Editing a Nanobody Against a RidA Family Protein

The target, a RidA family protein from Natrinema, has the sequence: MEQIHTDAVAPSTAPLSQAIETNDLLFVSGQVHRALEGELLQGDIETQSRQVLENVAAILEEAGASFDDVVKATVFLTDADDFEAFNRVYEEYITEPYPARSLFAVEALALEELDVEMEVIAEV

The starting binder, a nanobody of 114 residues, has the sequence: QVQLVESGGGLVQAGGSLRLSCAASGSISDAVRVGWYRQAPGKQRELVAAIYKDGTILYADSVKGRFTLSRDNAKNTVYLQMNSLKPEDTAVYYCNVYLKRFYWGQGTQVTVSS

Predicted starting complex, target first:
Amino acid sequence: MEQIHTDAVAPSTAPLSQAIETNDLLFVSGQVHRALEGELLQGDIETQSRQVLENVAAILEEAGASFDDVVKATVFLTDADDFEAFNRVYEEYITEPYPARSLFAVEALALEELDVEMEVIAEV
Amino acid sequence: QVQLVESGGGLVQAGGSLRLSCAASGSISDAVRVGWYRQAPGKQRELVAAIYKDGTILYADSVKGRFTLSRDNAKNTVYLQMNSLKPEDTAVYYCNVYLKRFYWGQGTQVTVSS
Repeated sequence: MEQIHTDAVAPSTAPLSQAIETNDLLFVSGQVHRALEGELLQGDIETQSRQVLENVAAILEEAGASFDDVVKATVFLTDADDFEAFNRVYEEYITEPYPARSLFAVEALALEELDVEMEVIAEV
Repeated sequence: QVQLVESGGGLVQAGGSLRLSCAASGSISDAVRVGWYRQAPGKQRELVAAIYKDGTILYADSVKGRFTLSRDNAKNTVYLQMNSLKPEDTAVYYCNVYLKRFYWGQGTQVTVSS
């Protein structure tokens, strides 16, 4: 297995890799709306979702992949009322054929400021 | 594939204005995001302003009220009007487009003297 790391995404102090490549699959860690300089980008769910999707895109690009190579997306929200707004942003970045997807609301994410987190699995 | 070429950078006194242009070699009308980043020496690259496909515009707090982002899809060009420039605005400014992947220009230097 091989670690994937890009300086286009803010470094994490948590015990994780940005992504792991193994057996022609790429596993991308859940991304949050952290901007490159380390701050969480303040804003509504659409603003947060855009940063999340672009962080995922940057990691995919480092591995030589794109959203067209994603086979599974898992999306965590903290409020089910945000599903439609998230989907509106999601469809700007991810087009047909769509990956398999789970999208659901959880009680909380790792930090109180987080309203969305997304992880993906891609073929490479 | 899209090539991006920035222009309009230079040396300007504090309080002055510059207009940056970014010419794209292909259509950017379907781009998910078009915008500008900047990088000062010894600092990480940071978002300055972005315009999204739905017309939403986001500005960094440090430039709100002073910078205006616009685009002309007919000319495949993105503009950043920078007014009331401060020495803290000194950086290399990069045009950036997301259209299925990230495209970056080579950067244009903006230097704001006291």

The target site is largely helical and acidic. Its helices present Glu46, Glu54, Glu61, Asp68 and Glu92 alongside Arg50, Ala57, Ala58 and Tyr93, while loops supply Glu37, Leu41 and Ser66. The nanobody approaches with its three binding loops, CDR1 to CDR3, and part of its framework. Numbering is sequential along each chain and follows no antibody scheme. All structures and binding outcomes here are computational estimates, and none has been measured. Every edit is to the binder, and the starting design serves as the first lead.

1. The edits are valine 32 to leucine in CDR1 and arginine 101 to histidine in CDR3. Val32 rests against target Glu92 and Tyr93, and Arg101 forms a salt bridge with target Glu61. Set against the current lead, the variant is predicted to bind far more weakly. Leu32 keeps the same partners, but His101 only grazes target Glu61 and Ser66. Shorter and usually uncharged, histidine loses the salt bridge, which may explain part of the decline.

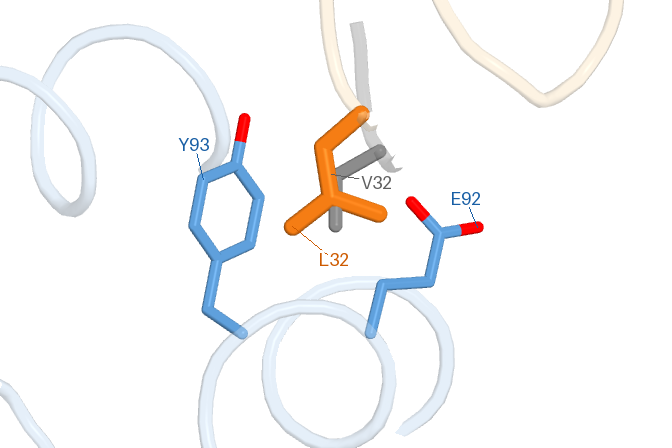
Valine 32 to leucine beside target Glu92 and Tyr93, with the old side chain gray, the new one orange and target residues blue. These views use one predicted model apiece and draw its polar contacts as dashes; only those that persist from model to model count as bonds in the text.

2. The edits are tyrosine 52 to asparagine in CDR2 and tyrosine 98 to tryptophan in CDR3. Tyr52 lies against target Arg50, and Tyr98 against target Ala57 and Tyr93. Introducing them sharply lowers predicted affinity. No reliable bound structure emerges, so new contacts are unknown. Asparagine may offer Arg50 too little flat surface, or tryptophan may fit the helical face poorly.

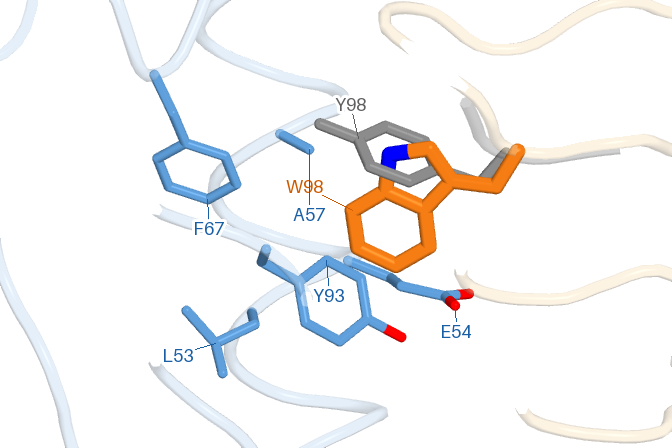
Tyrosine 98 to tryptophan, overlaid on the earlier pose, near target Ala57, Phe67 and Tyr93.

3. The edits are threonine 56 to aspartate in CDR2 and phenylalanine 102 to valine in CDR3. Thr56 brushes target Arg50. Phe102 covers target Glu54, Ala57, Ala58 and Glu61, and hydrogen bonds to Glu61 through its backbone. With these edits, the modelled interaction is severely undermined and the binder's placement becomes uncertain. Valine is probably too small to cover the surface left open by the alanines.

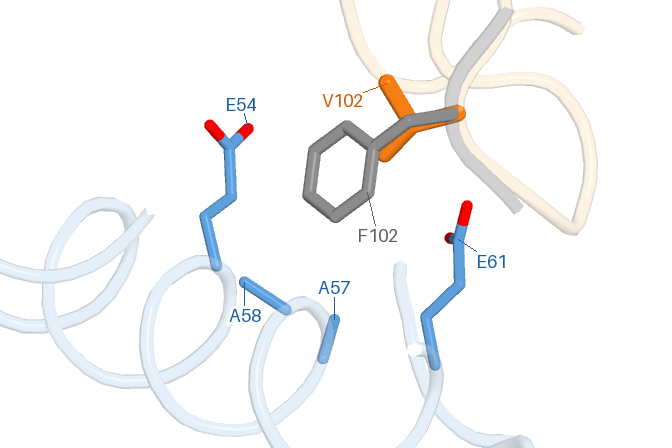
Phenylalanine 102 to valine, overlaid on the earlier pose, near target Glu54, Ala57, Ala58 and Glu61.

4. The edits are tyrosine 98 to alanine and phenylalanine 102 to tryptophan. Both original rings touch target Ala57. Predicted binding is far inferior to that of the current lead, with no dependable pose. Removing one ring while enlarging its neighbour may spoil their joint fit over the helix.

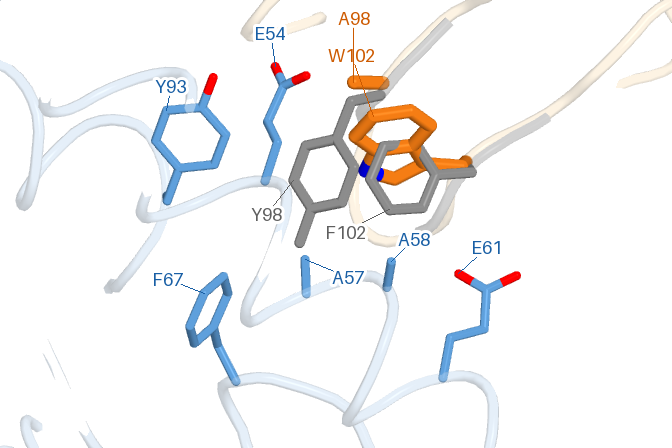
Tyrosine 98 to alanine and phenylalanine 102 to tryptophan, overlaid on the earlier pose, near target Ala57, Glu61 and Tyr93.

5. The edits are arginine 33 to tyrosine in CDR1 and aspartate 54 to alanine in CDR2. Arg33 forms a salt bridge with target Glu54. Binder Asp54 forms one with target Arg50, while lying near the like charges of target Glu46 and Glu92. Introducing the pair greatly reduces expected affinity and leaves the complex poorly defined. Neither replacement is charged, and losing the salt bridges plausibly outweighs any relief from repulsion.

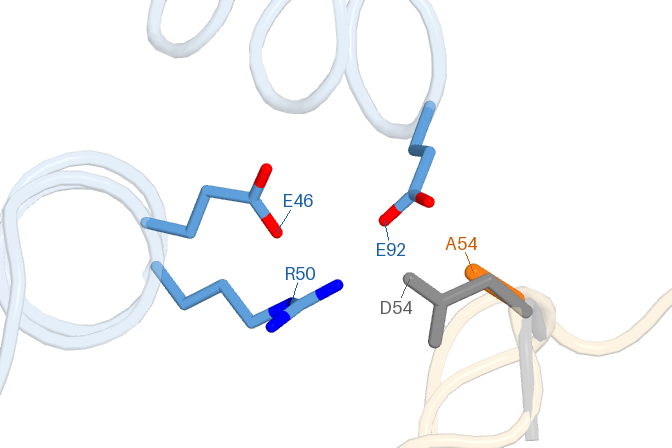
Aspartate 54 to alanine, overlaid on the earlier pose, near target Glu46, Arg50 and Glu92.

6. The edits are threonine 56 to serine and arginine 101 to tyrosine. Thr56 has marginal contact with target Arg50, and Arg101 pairs with target Glu61. With these edits, the predicted interaction is reinforced, and the variant becomes the current lead. Ser56 remains peripheral, Tyr101 lies against target Glu61 and Ser66, and binder Lys100 adds packing to its salt bridge with target Asp68. Broader surface contact may compensate for the lost charge pair, although neither edit can be credited alone.

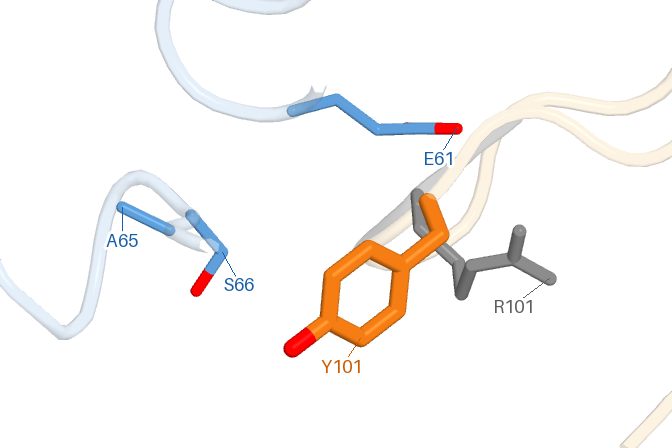
Arginine 101 to tyrosine beside target Glu61, Ala65 and Ser66.

7. The edits are arginine 33 to lysine and tyrosine 101 back to arginine. Arg33 pairs with target Glu54, and Tyr101 contacts target Glu61 and Ser66. Predicted binding is about the same as that of the current lead, which stays in place. Lys33 preserves its salt bridge, and Arg101 restores the one to Glu61. Binder Lys100 trades packing on target Asp68 for a hydrogen bond to target Thr95. Position 101 appears workable with either residue in this setting.

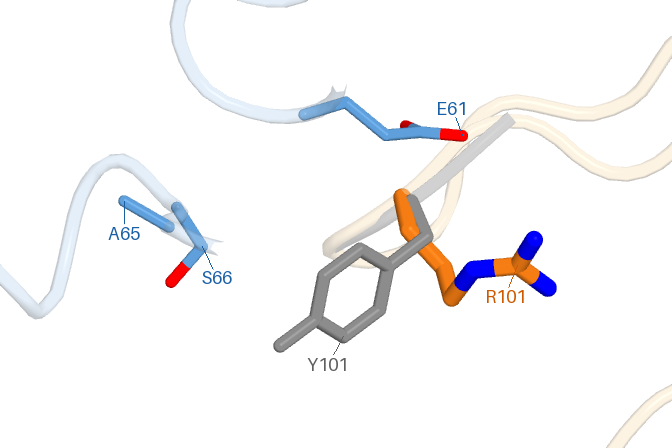
Tyrosine 101 to arginine beside target Glu61, Ala65 and Ser66.

8. The edits are aspartate 54 to glutamate and phenylalanine 102 to leucine. Binder Asp54 pairs with target Arg50, and Phe102 spans the helix around target Ala57 and Ala58. Introducing them lowers computed affinity steeply, and no trustworthy pose remains. Charge and hydrophobic character are conserved, so shape may matter: glutamate reaches farther into acidic surroundings, and leucine lacks a flat face.

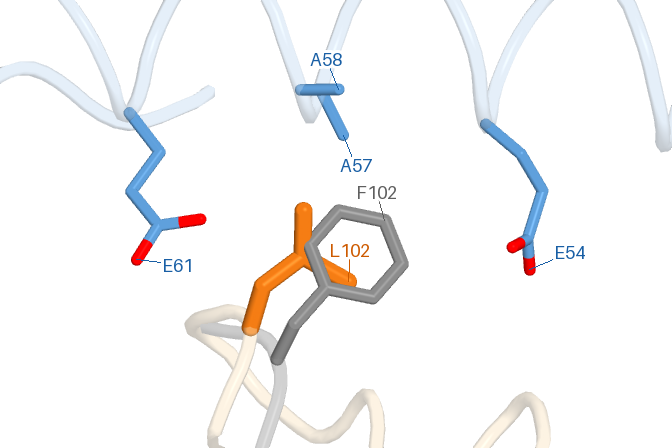
Phenylalanine 102 to leucine near target Glu54, Ala57, Ala58 and Glu61.

9. The edits are lysine 100 to asparagine and phenylalanine 102 to tyrosine, both in CDR3. Lys100 touches target Ser66 and pairs with target Asp68, while Phe102 covers the target's alanine patch. With these edits, the modelled interaction is badly weakened and its geometry is unresolved. Asparagine cannot form the salt bridge, which could account for the loss even if tyrosine's added hydroxyl were harmless.

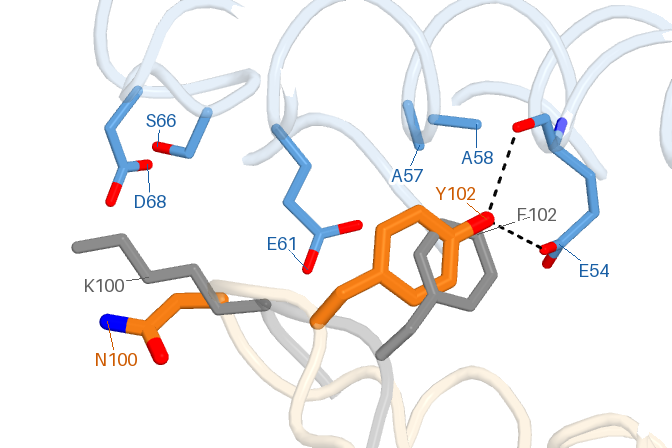
Lysine 100 to asparagine and phenylalanine 102 to tyrosine near target Ala57, Glu61, Ser66 and Asp68.

10. The edits are valine 32 to phenylalanine and tyrosine 98 to arginine. Both original residues touch target Tyr93, with Val32 also meeting target Glu92 and Tyr98 meeting target Ala57. Against the current lead, predicted binding is much poorer, and the binder cannot be placed with confidence. Phenylalanine may crowd Tyr93, while arginine brings charge to a largely nonpolar contact.

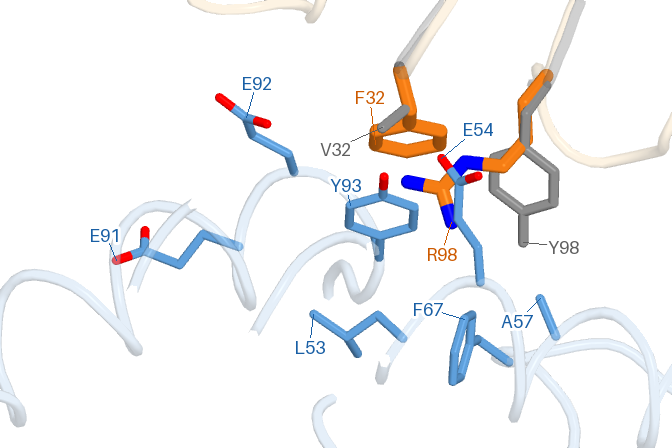
Valine 32 to phenylalanine and tyrosine 98 to arginine, overlaid on the earlier pose, near target Ala57, Glu92 and Tyr93.

11. The edits are valine 32 to leucine and serine 56 to valine. Val32 sits against target Glu92 and Tyr93, and Ser56 skims target Arg50. Introducing them markedly lowers predicted affinity. Leu32 keeps its partners, Val56 makes no consistent target contact, and binder Tyr101 loses its packing on target Glu61. Leu32 also appears in variant 1, which suggests that its extra length disturbs the fit, although the local contacts do not show how.

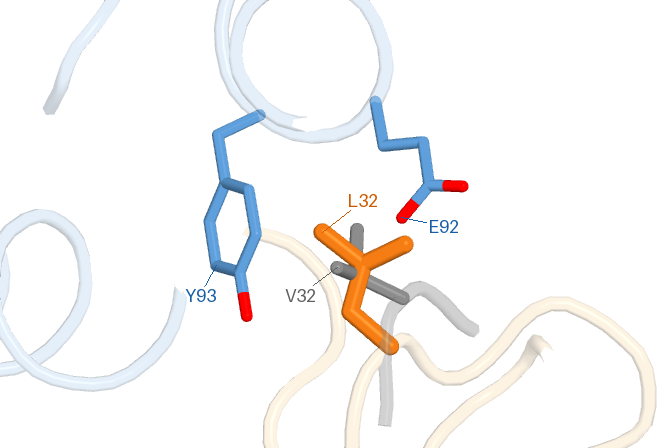
Valine 32 to leucine beside target Glu92 and Tyr93.

12. The edits are lysine 100 to asparagine and phenylalanine 102 to asparagine. Lys100 engages target Ser66 and Asp68, and Phe102 lies over target Ala57 and Ala58. With these edits, the computed interaction is heavily undermined, leaving no credible pose. Short, neutral amides probably replace neither the charge pair nor the nonpolar cover.

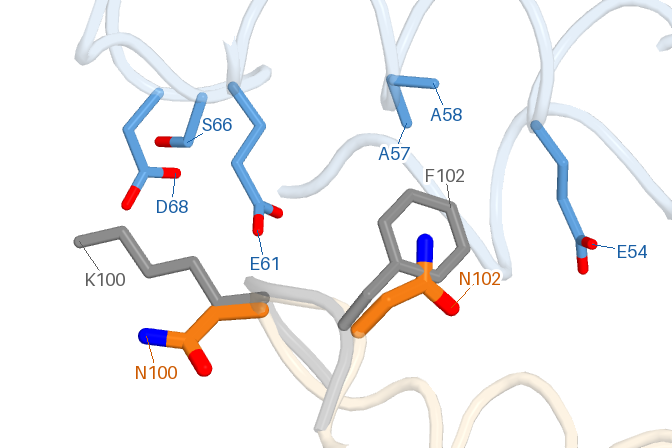
Lysine 100 and phenylalanine 102, each to asparagine, overlaid on the earlier pose, near target Ala57, Ala58, Ser66 and Asp68.

13. The edits are arginine 33 to lysine and leucine 58 to tyrosine, the latter in CDR2. Arg33 pairs with target Glu54, and Leu58 touches target Leu41. Predicted binding is superior, and this variant becomes the current lead. Lys33 and Tyr58 retain those contacts, while binder Phe102 loses packing on target Glu61 but keeps its backbone hydrogen bond. Tyrosine may cover Leu41 more fully, but neither edit is tested alone, and the contacts do not clearly explain the gain.

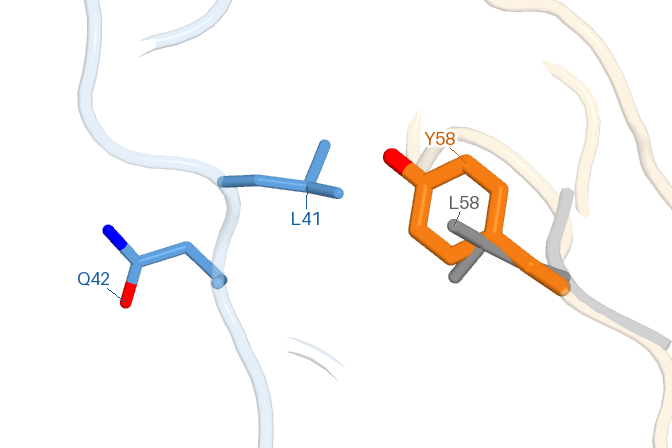
Leucine 58 to tyrosine beside target Leu41 and Gln42.

14. The edits are valine 32 to tyrosine and lysine 100 to arginine. Val32 contacts target Glu92 and Tyr93, and Lys100 contacts target Ser66 and Asp68. Introducing them cuts expected affinity sharply and leaves the binding mode uncertain. Arginine keeps the positive charge, though its broader tip may fit less well. The result again suggests limited room at position 32.

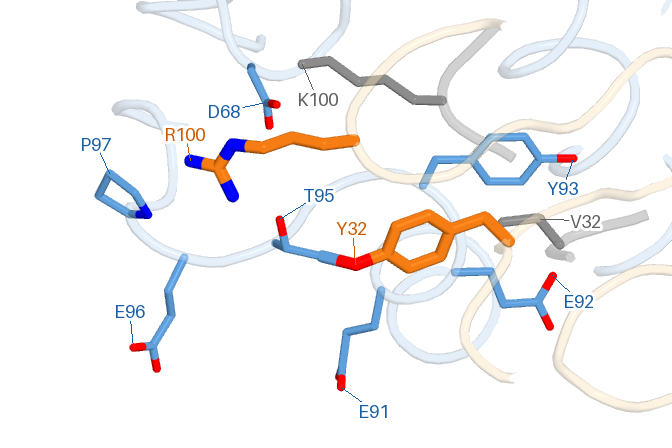
Valine 32 to tyrosine and lysine 100 to arginine near target Asp68, Glu92, Tyr93 and Thr95.

15. The edits are tyrosine 52 to glycine and tyrosine 101 to isoleucine. Tyr52 lies along target Arg50, and Tyr101 along target Glu61 and Ser66. With these edits, the predicted interaction is greatly weakened, and no convincing complex forms. Glycine removes the side chain and may loosen CDR2, while isoleucine offers Glu61 neither a broad ring nor an opposite charge.

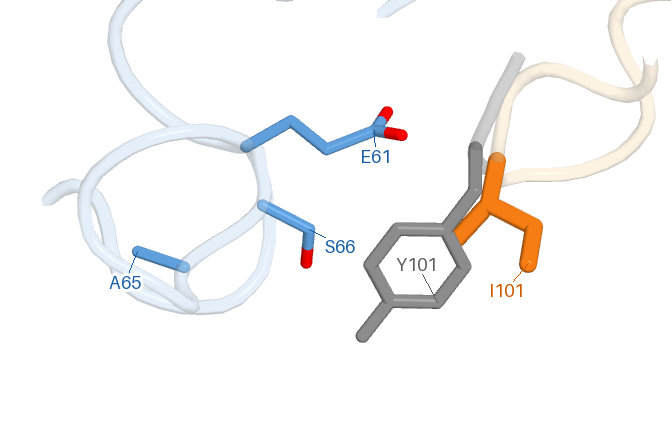
Tyrosine 101 to isoleucine, overlaid on the earlier pose, near target Glu61, Ala65 and Ser66.

16. The edits are tyrosine 52 to tryptophan and tyrosine 98 to tryptophan. Tyr52 contacts target Arg50, and Tyr98 contacts target Ala57 and Tyr93. Set against the current lead, modelled binding is far inferior. Yet both tryptophans keep those contacts, Trp52 adds a hydrogen bond to target Tyr93, and Trp98 reaches target Phe67. The contacts do not explain the loss, and they show that a more extensive interface need not be predicted to bind better.

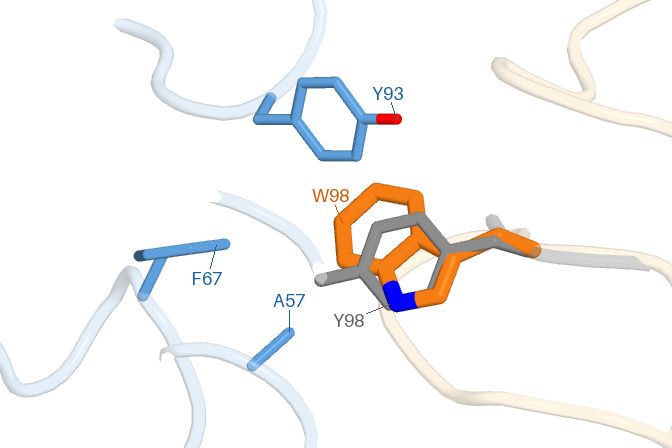
Tyrosine 98 to tryptophan beside target Ala57, Phe67 and Tyr93.

17. The edits are tyrosine 58 to glutamate and tyrosine 101 to arginine. Tyr58 rests on target Leu41, and Tyr101 on target Glu61 and Ser66. Introducing them lowers predicted affinity greatly. Binder Glu58 only brushes target Leu41 and Thr47, and Arg101 scarcely reaches Glu61. Binder Phe102 regains packing on Glu61, but Lys100 loses packing on target Ser66 and Asp68, as does framework Gln44 on target Glu37. Since variant 7 accommodates Arg101, the likelier cause is an acid placed beside nonpolar Leu41 on an already acidic target.

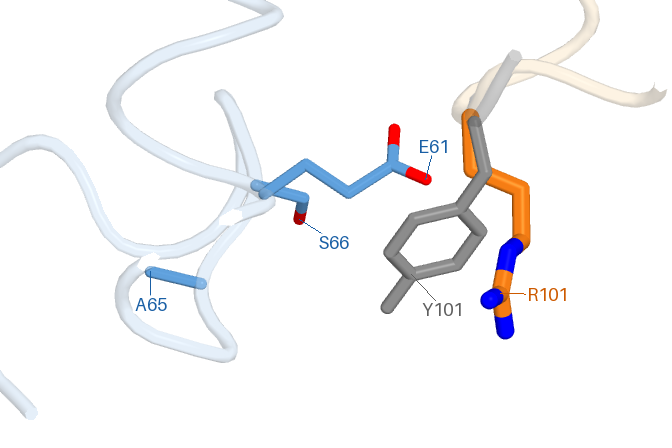
Tyrosine 101 to arginine beside target Glu61, Ala65 and Ser66.

The best design overall is variant 13, which has a confidently modelled interface and is predicted to bind better than the starting nanobody. It carries arginine 33 to lysine, threonine 56 to serine, leucine 58 to tyrosine and arginine 101 to tyrosine.

Its sequence is: QVQLVESGGGLVQAGGSLRLSCAASGSISDAVKVGWYRQAPGKQRELVAAIYKDGSIYYADSVKGRFTLSRDNAKNTVYLQMNSLKPEDTAVYYCNVYLKYFYWGQGTQVTVSS

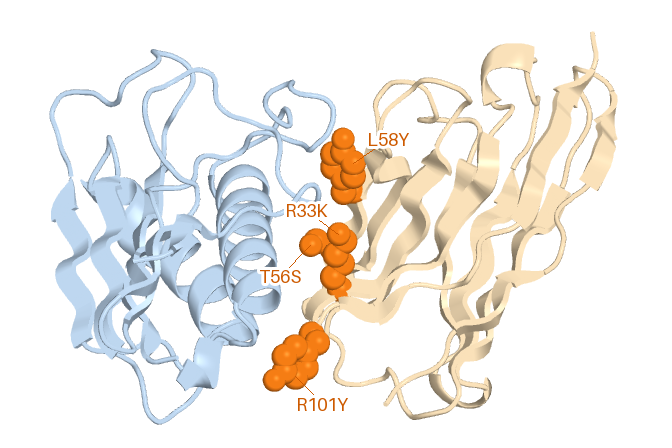
The final complex, with the target pale blue, the binder pale orange and side chains that differ from the start as orange spheres.

Because the edits come in pairs, preferences at single positions remain inferences. The predictions favor a binder with aromatic rings over the target's helices: Phe102 on target Ala57 and Ala58, Tyr98 on target Ala57 and Tyr93, and Tyr52 on target Arg50. They also favor complementary charges, with lysine or arginine at 33 for target Glu54, Lys100 for target Asp68, and Asp54 for target Arg50.

Elsewhere, the preferred binder has a compact Val32 against target Glu92 and Tyr93, a small polar residue such as serine at 56, and tyrosine at 58 against target Leu41. Tyrosine at 101 suits target Glu61 and Ser66, with arginine a possible alternative. The predictions argue against enlarging position 32, placing an acid at 58, removing the salt bridges at 33, 54 and 100, or replacing the rings at 52, 98 and 102, even with larger ones.